# Editing a helical minibinder against the exonuclease VII small subunit

The target is the small subunit of exodeoxyribonuclease 7, a nuclease of single-stranded DNA, from Hymenobacteraceae. Its site is a largely helical surface mixing hydrophobic and charged side chains.

Target sequence: MTPYKDIKTMTYREATQELEEILRAIENDSVDVDELTQKVQRSSQLIKLCKEKLRAAEQAIDQVFNEENCEEPAKQKKAEGKVSGSGTLF

Starting binder, 90 residues: SEKRRKMRKVDRLMNELIRLLEELERGKGSSRDMRKIIRASEILIKETEEFIEVLEEMGGEDHEEYIKLYKLIIRLLNVLIRFLERLLAQ

Predicted structure:
Amino acid sequence: MTPYKDIKTMTYREATQELEEILRAIENDSVDVDELTQKVQRSSQLIKLCKEKLRAAEQAIDQVFNEENCEEPAKQKKAEGKVSGSGTLF
Amino acid sequence: SEKRRKMRKVDRLMNELIRLLEELERGKGSSRDMRKIIRASEILIKETEEFIEVLEEMGGEDHEEYIKLYKLIIRLLNVLIRFLERLLAQ
């Protein structure tokens, strides 16, 4: 039995990949009833991670719009225009 | 909003399904518990299909990944139902 990957380190793609593997295992009767609960519980955790990743992407888009509405990023860029400072960190 | 309400309902039904699976494991696979899980899975499939319809109606640039994820949930529930139906037929 292969140990499960740590949820905290998984990407969205990795989580959907493992979901597909679990589906195939159940479809192919590669799982007995004792393993069924563990597989479905794992699937629920993977689904929760996927939802969190999608929600985070939505929030990042919202933050970009909010910054534009607040004008702080644009204002700071305009005000910076070659001002004193070798503050460029290129 | 209808998206958030539907998403919460799907989440609640998934949590209930997990609890029923834990009872099945403790009860060592009783037919009654298997039938409860099948019924709960059928209800969850219906609610998830309705949620997908809401996502499709909202128009779809950023809902496509949600739709893919919830279609995987439906696949998981279908394979779970078929697995349990095979056990009940024994």

The binder meets this site with its first and third helices. All structures and outcomes here come from computation, with nothing measured in the laboratory. Each step edits the current lead, the best design so far, and is compared with it.

## Step 1: Ile18Met + Glu61Pro + Leu69Phe

In the binder, Ile18 rests on the target's Val40, Gln41 and Ser44, Leu69 meets its Cys50 and Lys51, and Glu61 has no steady partner. How does this trio fare?

Prediction: It is computed to be unfavorable and is dropped. Met18 shifts to the target's Ser44 and Ile47, and Phe69 adds Tyr12 and Leu54. Binder Arg75 loses its salt bridge to target Glu20. Proline may strain the third helix, but no edit is isolated.

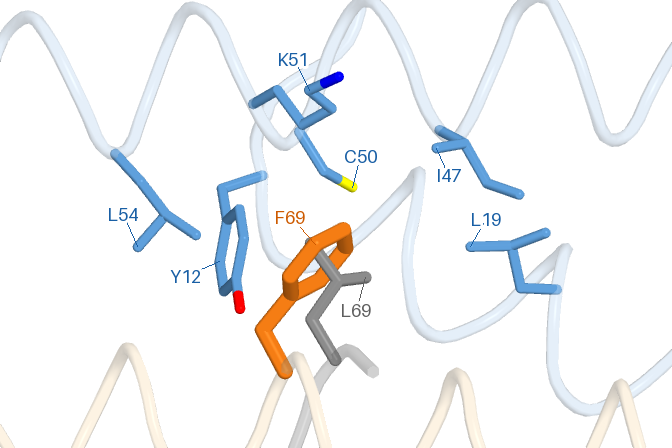
Leu69Phe near target Tyr12, Cys50, Lys51 and Leu54, with the old side chain gray, the new one orange and target residues blue. Here and below, any dashes link polar atoms that lie close in one sampled model; the text follows the consensus of the predictions, so the two can differ.

## Step 2: Ile18Met + Val79Ala + Leu87Met

Binder Ile18 lies against the target's Val40, Gln41 and Ser44, Val79 against its Ile26 and Glu27, and Leu87 against its Val33. What comes of reshaping these hydrophobic contacts?

Prediction: The combination is predicted to strengthen binding and becomes the current lead. Met18 keeps Val40 and Ser44, Ala79 keeps Ile26, and Met87 keeps Val33. Binder Leu72 now reaches target Leu23. Flexible methionines and a smaller alanine may let the helices settle, though the credit cannot be divided.

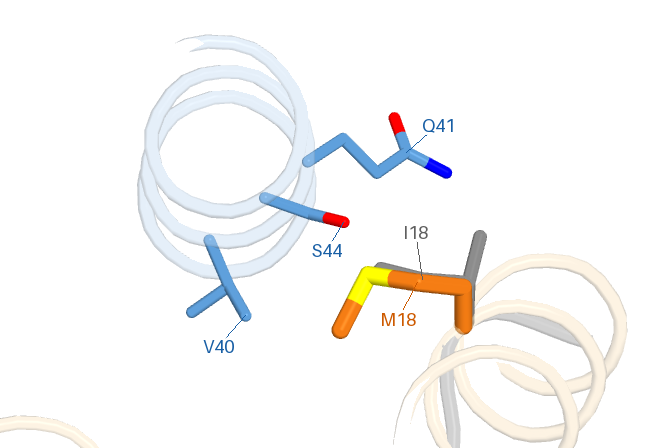
Ile18Met by target Val40, Gln41 and Ser44, with the old binder laid onto the new pose.

## Step 3: Met14His

Binder Met14 only grazes target Ser44 and Ile47. What does a polar ring do here?

Prediction: Computed binding is about the same, so the current lead stays. His14 contacts both residues and hydrogen-bonds to Ser44, perhaps only repaying the cost of shedding water.

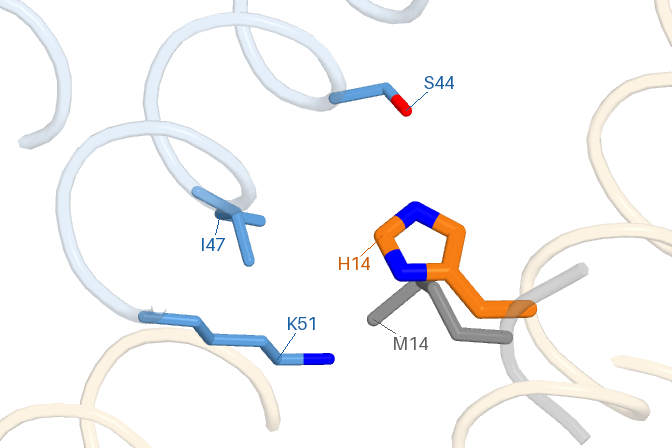
Met14His beside target Ser44, Ile47 and Lys51.

## Step 4: Glu22Arg

Binder Glu22 brushes target Gln41. Does reversing its charge matter?

Prediction: The model finds the edit neutral, and it is left behind. Arg22 is just as loosely engaged, and an uncharged glutamine probably cares little about either sign.

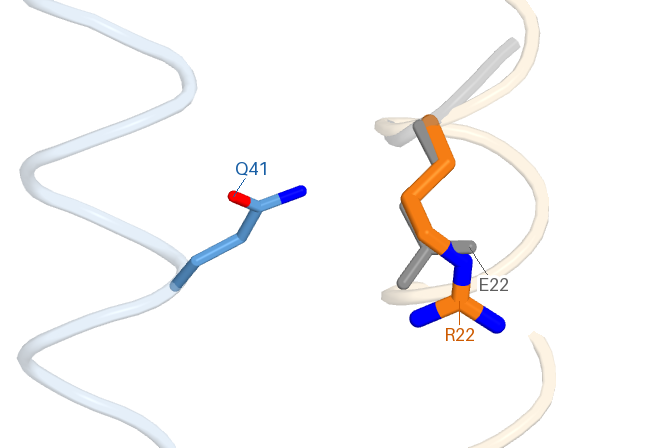
Glu22Arg beside target Gln41.

## Step 5: Arg4Lys

Binder Arg4 has no lasting target contact. What happens when one positive residue replaces another?

Prediction: Predicted binding holds level, and arginine stays. Lys4 finds no steady partner either.

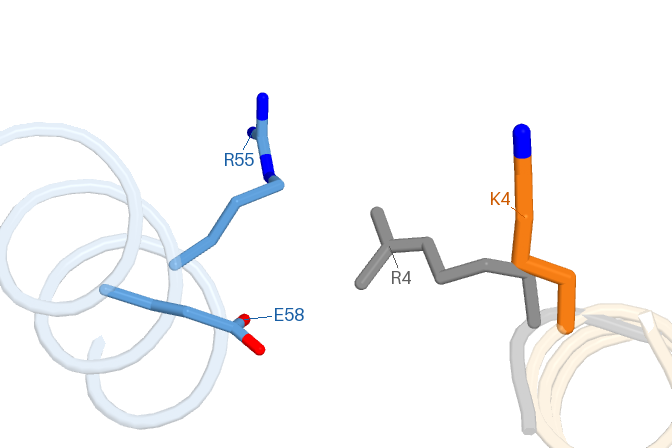
Arg4Lys with target Arg55 and Glu58.

## Step 6: Leu21Val

In the current lead, binder Leu21 leans on target Val40. What follows from shortening it?

Prediction: This design is more likely to bind, by the model, and becomes the current lead. Val21 touches both Val40 and Thr37, suggesting that a compact side chain seats better here. Across the interface, binder Leu72 trades target Leu23 for Glu20, and binder Arg75 gives up a salt bridge to target Glu27.

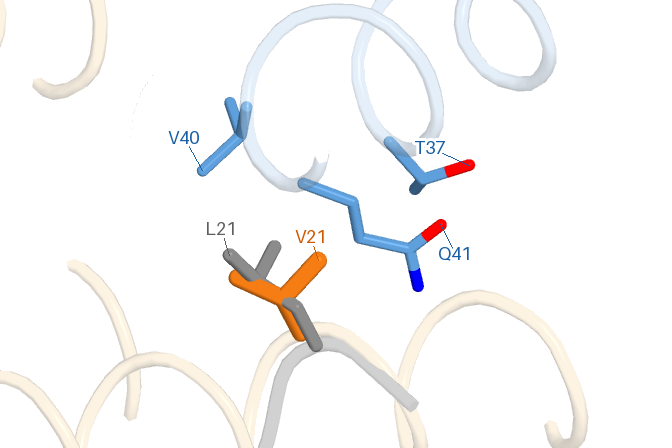
Leu21Val among target Thr37, Val40 and Gln41.

## Step 7: Met14His

With Val21 in place, binder Met14 skims target Ile47. How does histidine fare in this setting?

Prediction: Again the computed effect is neutral, and methionine stays. His14 hydrogen-bonds to target Ser44 and touches Ile47, so a new hydrogen bond need not mean a predicted gain.

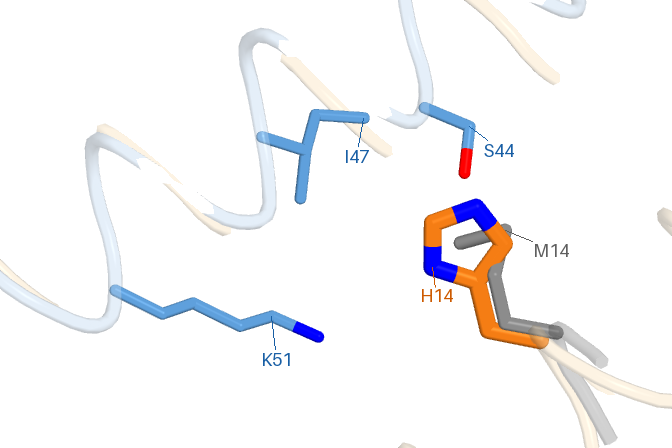
Met14His with target Ser44, Ile47 and Lys51.

## Step 8: Glu25Ala

Binder Glu25 sits against target Thr37. What if it is trimmed to a methyl group?

Prediction: Modelled binding scarcely moves, and the edit is not kept. Ala25 still reaches Thr37, which suggests the carboxylate contributes little.

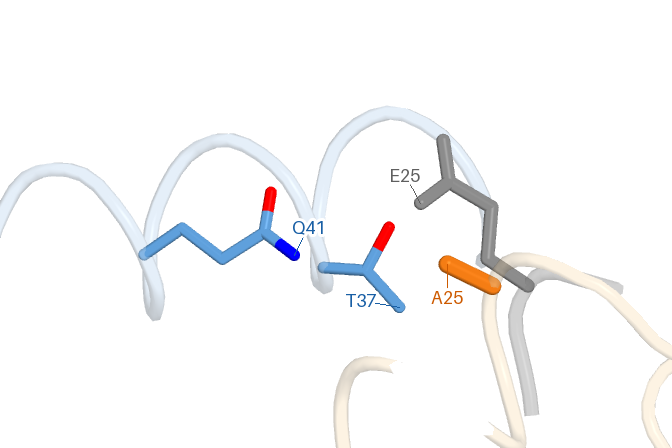
Glu25Ala near target Thr37 and Gln41.

## Step 9: Arg75Leu + Ala79Gly + Leu80His

Binder Arg75, Ala79 and Leu80 cover the target's Leu23, Ile26 and Leu36, respectively. How does this patch take all three edits?

Prediction: They are predicted to weaken binding greatly and are discarded. Leu75 keeps Leu23, Gly79 nearly loses Ile26, and His80 lies on Leu36 and Val40. Binder Phe83 leaves target Ile26 and Val31. Glycine may loosen the helix, and histidine may bury polar atoms among hydrophobic ones, but neither is tested alone.

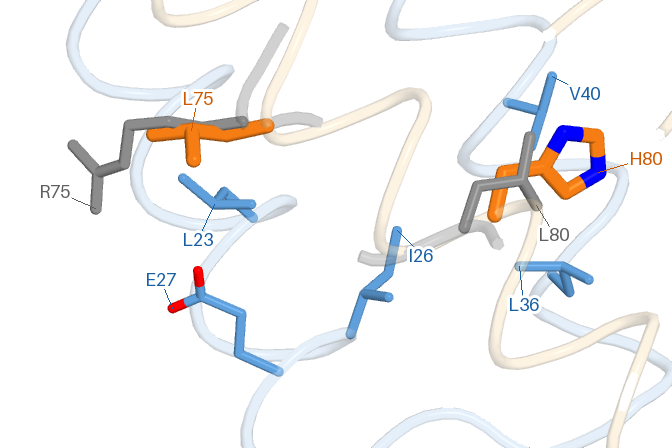
Leu80His and Arg75Leu with target Leu23, Ile26, Glu27, Leu36 and Val40.

## Step 10: Met7Glu + Met14His + Leu69Phe

Binder Met7 has no steady partner, Met14 grazes target Ile47, and Leu69 meets target Cys50. What do an acid and two rings bring?

Prediction: The design is about as likely to bind, by the model, and the current lead stands. Glu7 forms a salt bridge with target Arg55, His14 bonds to Ser44, and Phe69 spreads over Ile47, Cys50, Lys51 and Leu54. These added contacts do not explain the flat result.

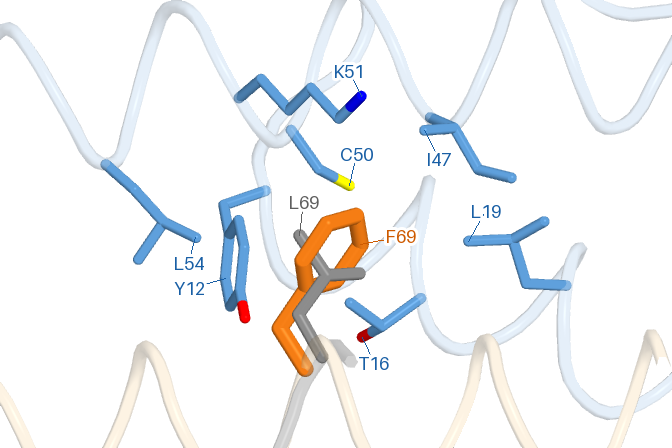
Leu69Phe among target residues including Ile47, Cys50, Lys51 and Leu54.

## Step 11: Tyr66Trp + Leu80Val + Phe83His

Binder Tyr66 touches target Leu54 and hydrogen-bonds to Glu58. Binder Leu80 meets target Leu36, while Phe83 covers the target's Ile26, Val31, Asp32 and Leu36. What happens when all three change?

Prediction: The computed result is even, and none is kept. Trp66 preserves the Glu58 bond, while Val80 only skims Ile26 and Val40. His83 hydrogen-bonds to the backbone of Ile26 and Val31, possibly offsetting lost hydrophobic contact.

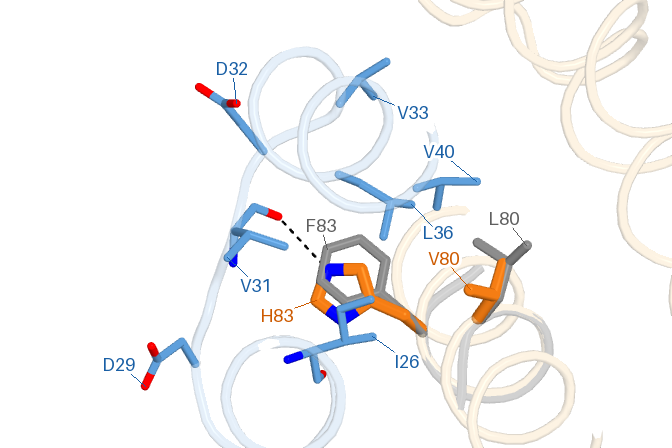
Phe83His and Leu80Val with target residues including Ile26, Val31, Leu36 and Val40.

## Step 12: Arg5Leu + Leu69Phe + Leu84Val

Binder Arg5 has no steady contact, Leu69 adjoins target Cys50, and Leu84 brushes target Leu36. Which way does this set go?

Prediction: It is less likely to bind, by the model, and is set aside. Leu5 and Val84 lack steady partners, while Phe69 covers the same residues as in step 10. Since that step is neutral, the other edits may matter, but the contacts leave the cause unclear.

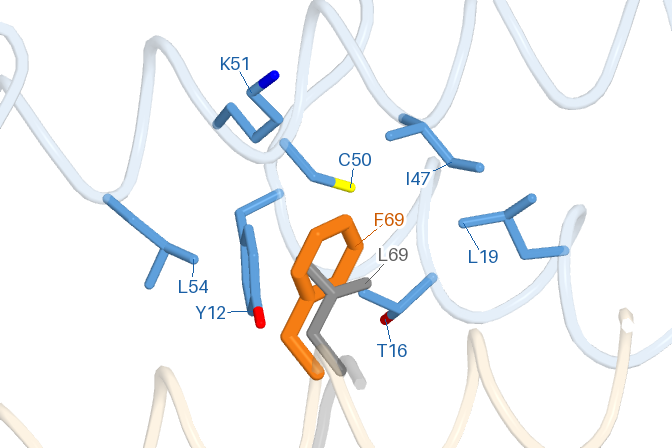
Leu69Phe with target residues including Tyr12, Ile47, Cys50 and Leu54.

## Step 13: Glu65Ala + Tyr66Pro + Phe83Ala

Binder Glu65 skims target Tyr12 and Leu54, Tyr66 engages target Leu54 and Glu58, and Phe83 spans the target's Ile26, Val31, Asp32 and Leu36. What follows from removing an acid and both aromatic rings?

Prediction: Predicted binding is essentially unchanged, and the current lead remains. Ala65 stays marginal, Pro66 keeps only Leu54, and Ala83 only Leu36. Neighbors may compensate, as binder Leu24, Leu80 and Met87 pick up target Val33, Val40 and Asp32, respectively.

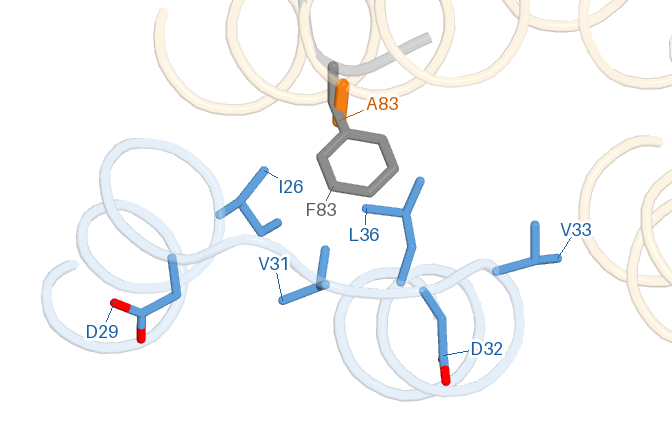
Phe83Ala with target Ile26, Asp29, Val31, Asp32, Val33 and Leu36.

## Step 14: Asp11Ser + Leu72Ile + Leu76Phe

Binder Asp11 forms a salt bridge with target Lys51. Binder Leu72 lies on target Leu19 and Glu20, and Leu76 on target Ile22 and Leu23. How do these replacements fit?

Prediction: They are computed to be strongly unfavorable and are dropped. Ser11 hydrogen-bonds to Lys51 without the charge pairing, Ile72 nearly loses its partners, and Phe76 turns to Ile26, Val40 and Ser43. The ring may be too large for leucine's place, though any of the three could contribute.

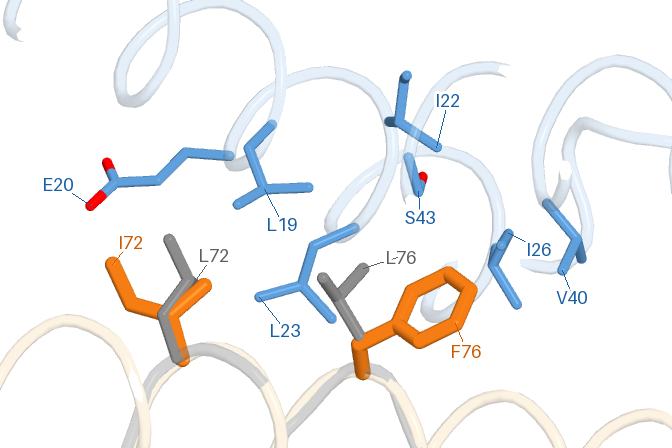
Leu76Phe and Leu72Ile with target residues including Leu19, Glu20, Ile22 and Leu23.

## Step 15: Ile37Val

Binder Ile37, on the second helix, makes no steady target contact. Does removing a methyl group register?

Prediction: The model sees no real difference, and isoleucine stays. Val37 also lies away from the target, which probably explains the result.

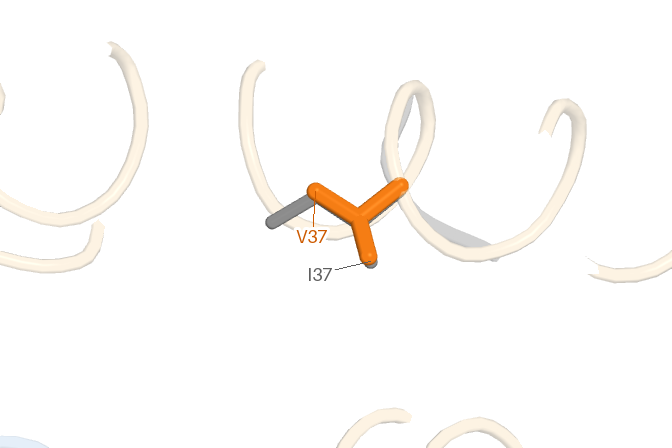
Ile37Val, with no target residue close enough to draw.

## Step 16: Glu22Lys + Leu76Tyr + Arg86Met

Binder Glu22 brushes target Gln41, Leu76 nestles against target Ile22 and Leu23, and Arg86 forms a salt bridge with target Asp29. What do these edits do together?

Prediction: The design is far less likely to bind, by the model, and is discarded. Lys22 has no steady partner, Tyr76 moves to Ser43 and Ile47, and Met86 touches Asp29 without pairing charges. As in step 14, an aromatic residue at 76 leaves Ile22 and Leu23 while a salt bridge disappears, so either could be responsible.

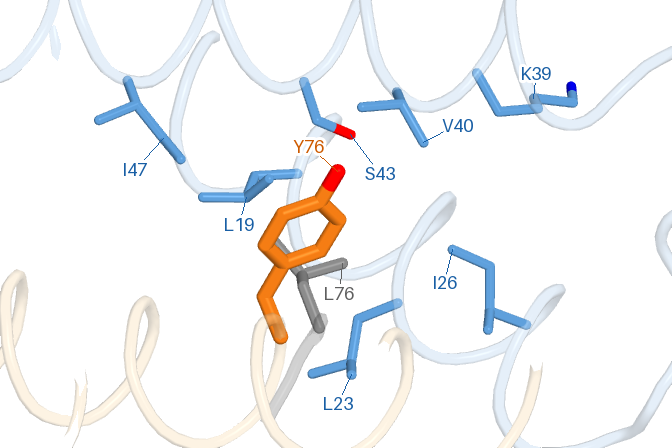
Leu76Tyr with target residues including Leu23, Ile26, Ser43 and Ile47.

## What this target wants from a binder

The best design comes from step 6 and carries Ile18Met + Leu21Val + Val79Ala + Leu87Met. It is predicted to bind far more strongly than the start, with a confidently modelled interface.

Final binder: SEKRRKMRKVDRLMNELMRLVEELERGKGSSRDMRKIIRASEILIKETEEFIEVLEEMGGEDHEEYIKLYKLIIRLLNALIRFLERMLAQ

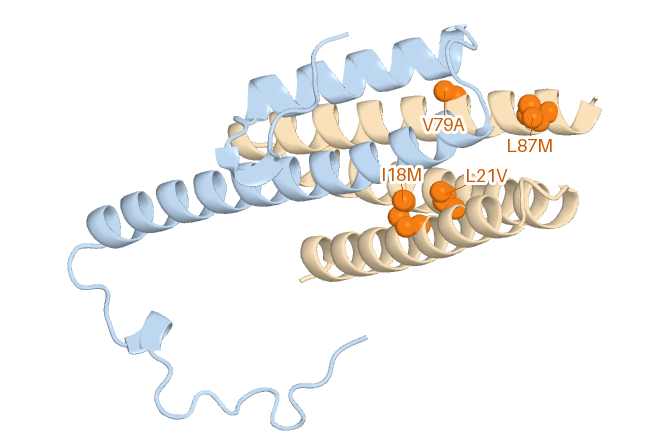
The final complex, target pale blue and binder pale orange, with side chains that differ from the start as orange spheres.

The predictions favor modestly sized aliphatic side chains at the center of the interface. On the binder's first helix, Met18 and Val21 cover target Val40 and its neighbors, and valine at 21 is the only edit favorable in isolation. On the third helix, Leu72, Leu76, Ala79, Leu80 and Met87 follow the target's Leu19, Ile22, Leu23, Ile26, Leu36 and Val33.

The predictions also favor keeping binder Asp11 opposite target Lys51 and binder Arg86 opposite target Asp29, although neither is tested alone. Binder positions 14, 22, 25, 66 and 83 appear tolerant, and extra contacts alone promise no computed gain.

The edits to avoid are those in the steepest predicted losses: aromatic residues at binder position 76, and glycine at 79 together with histidine at 80. Each comes with other edits, so these cautions remain inferences.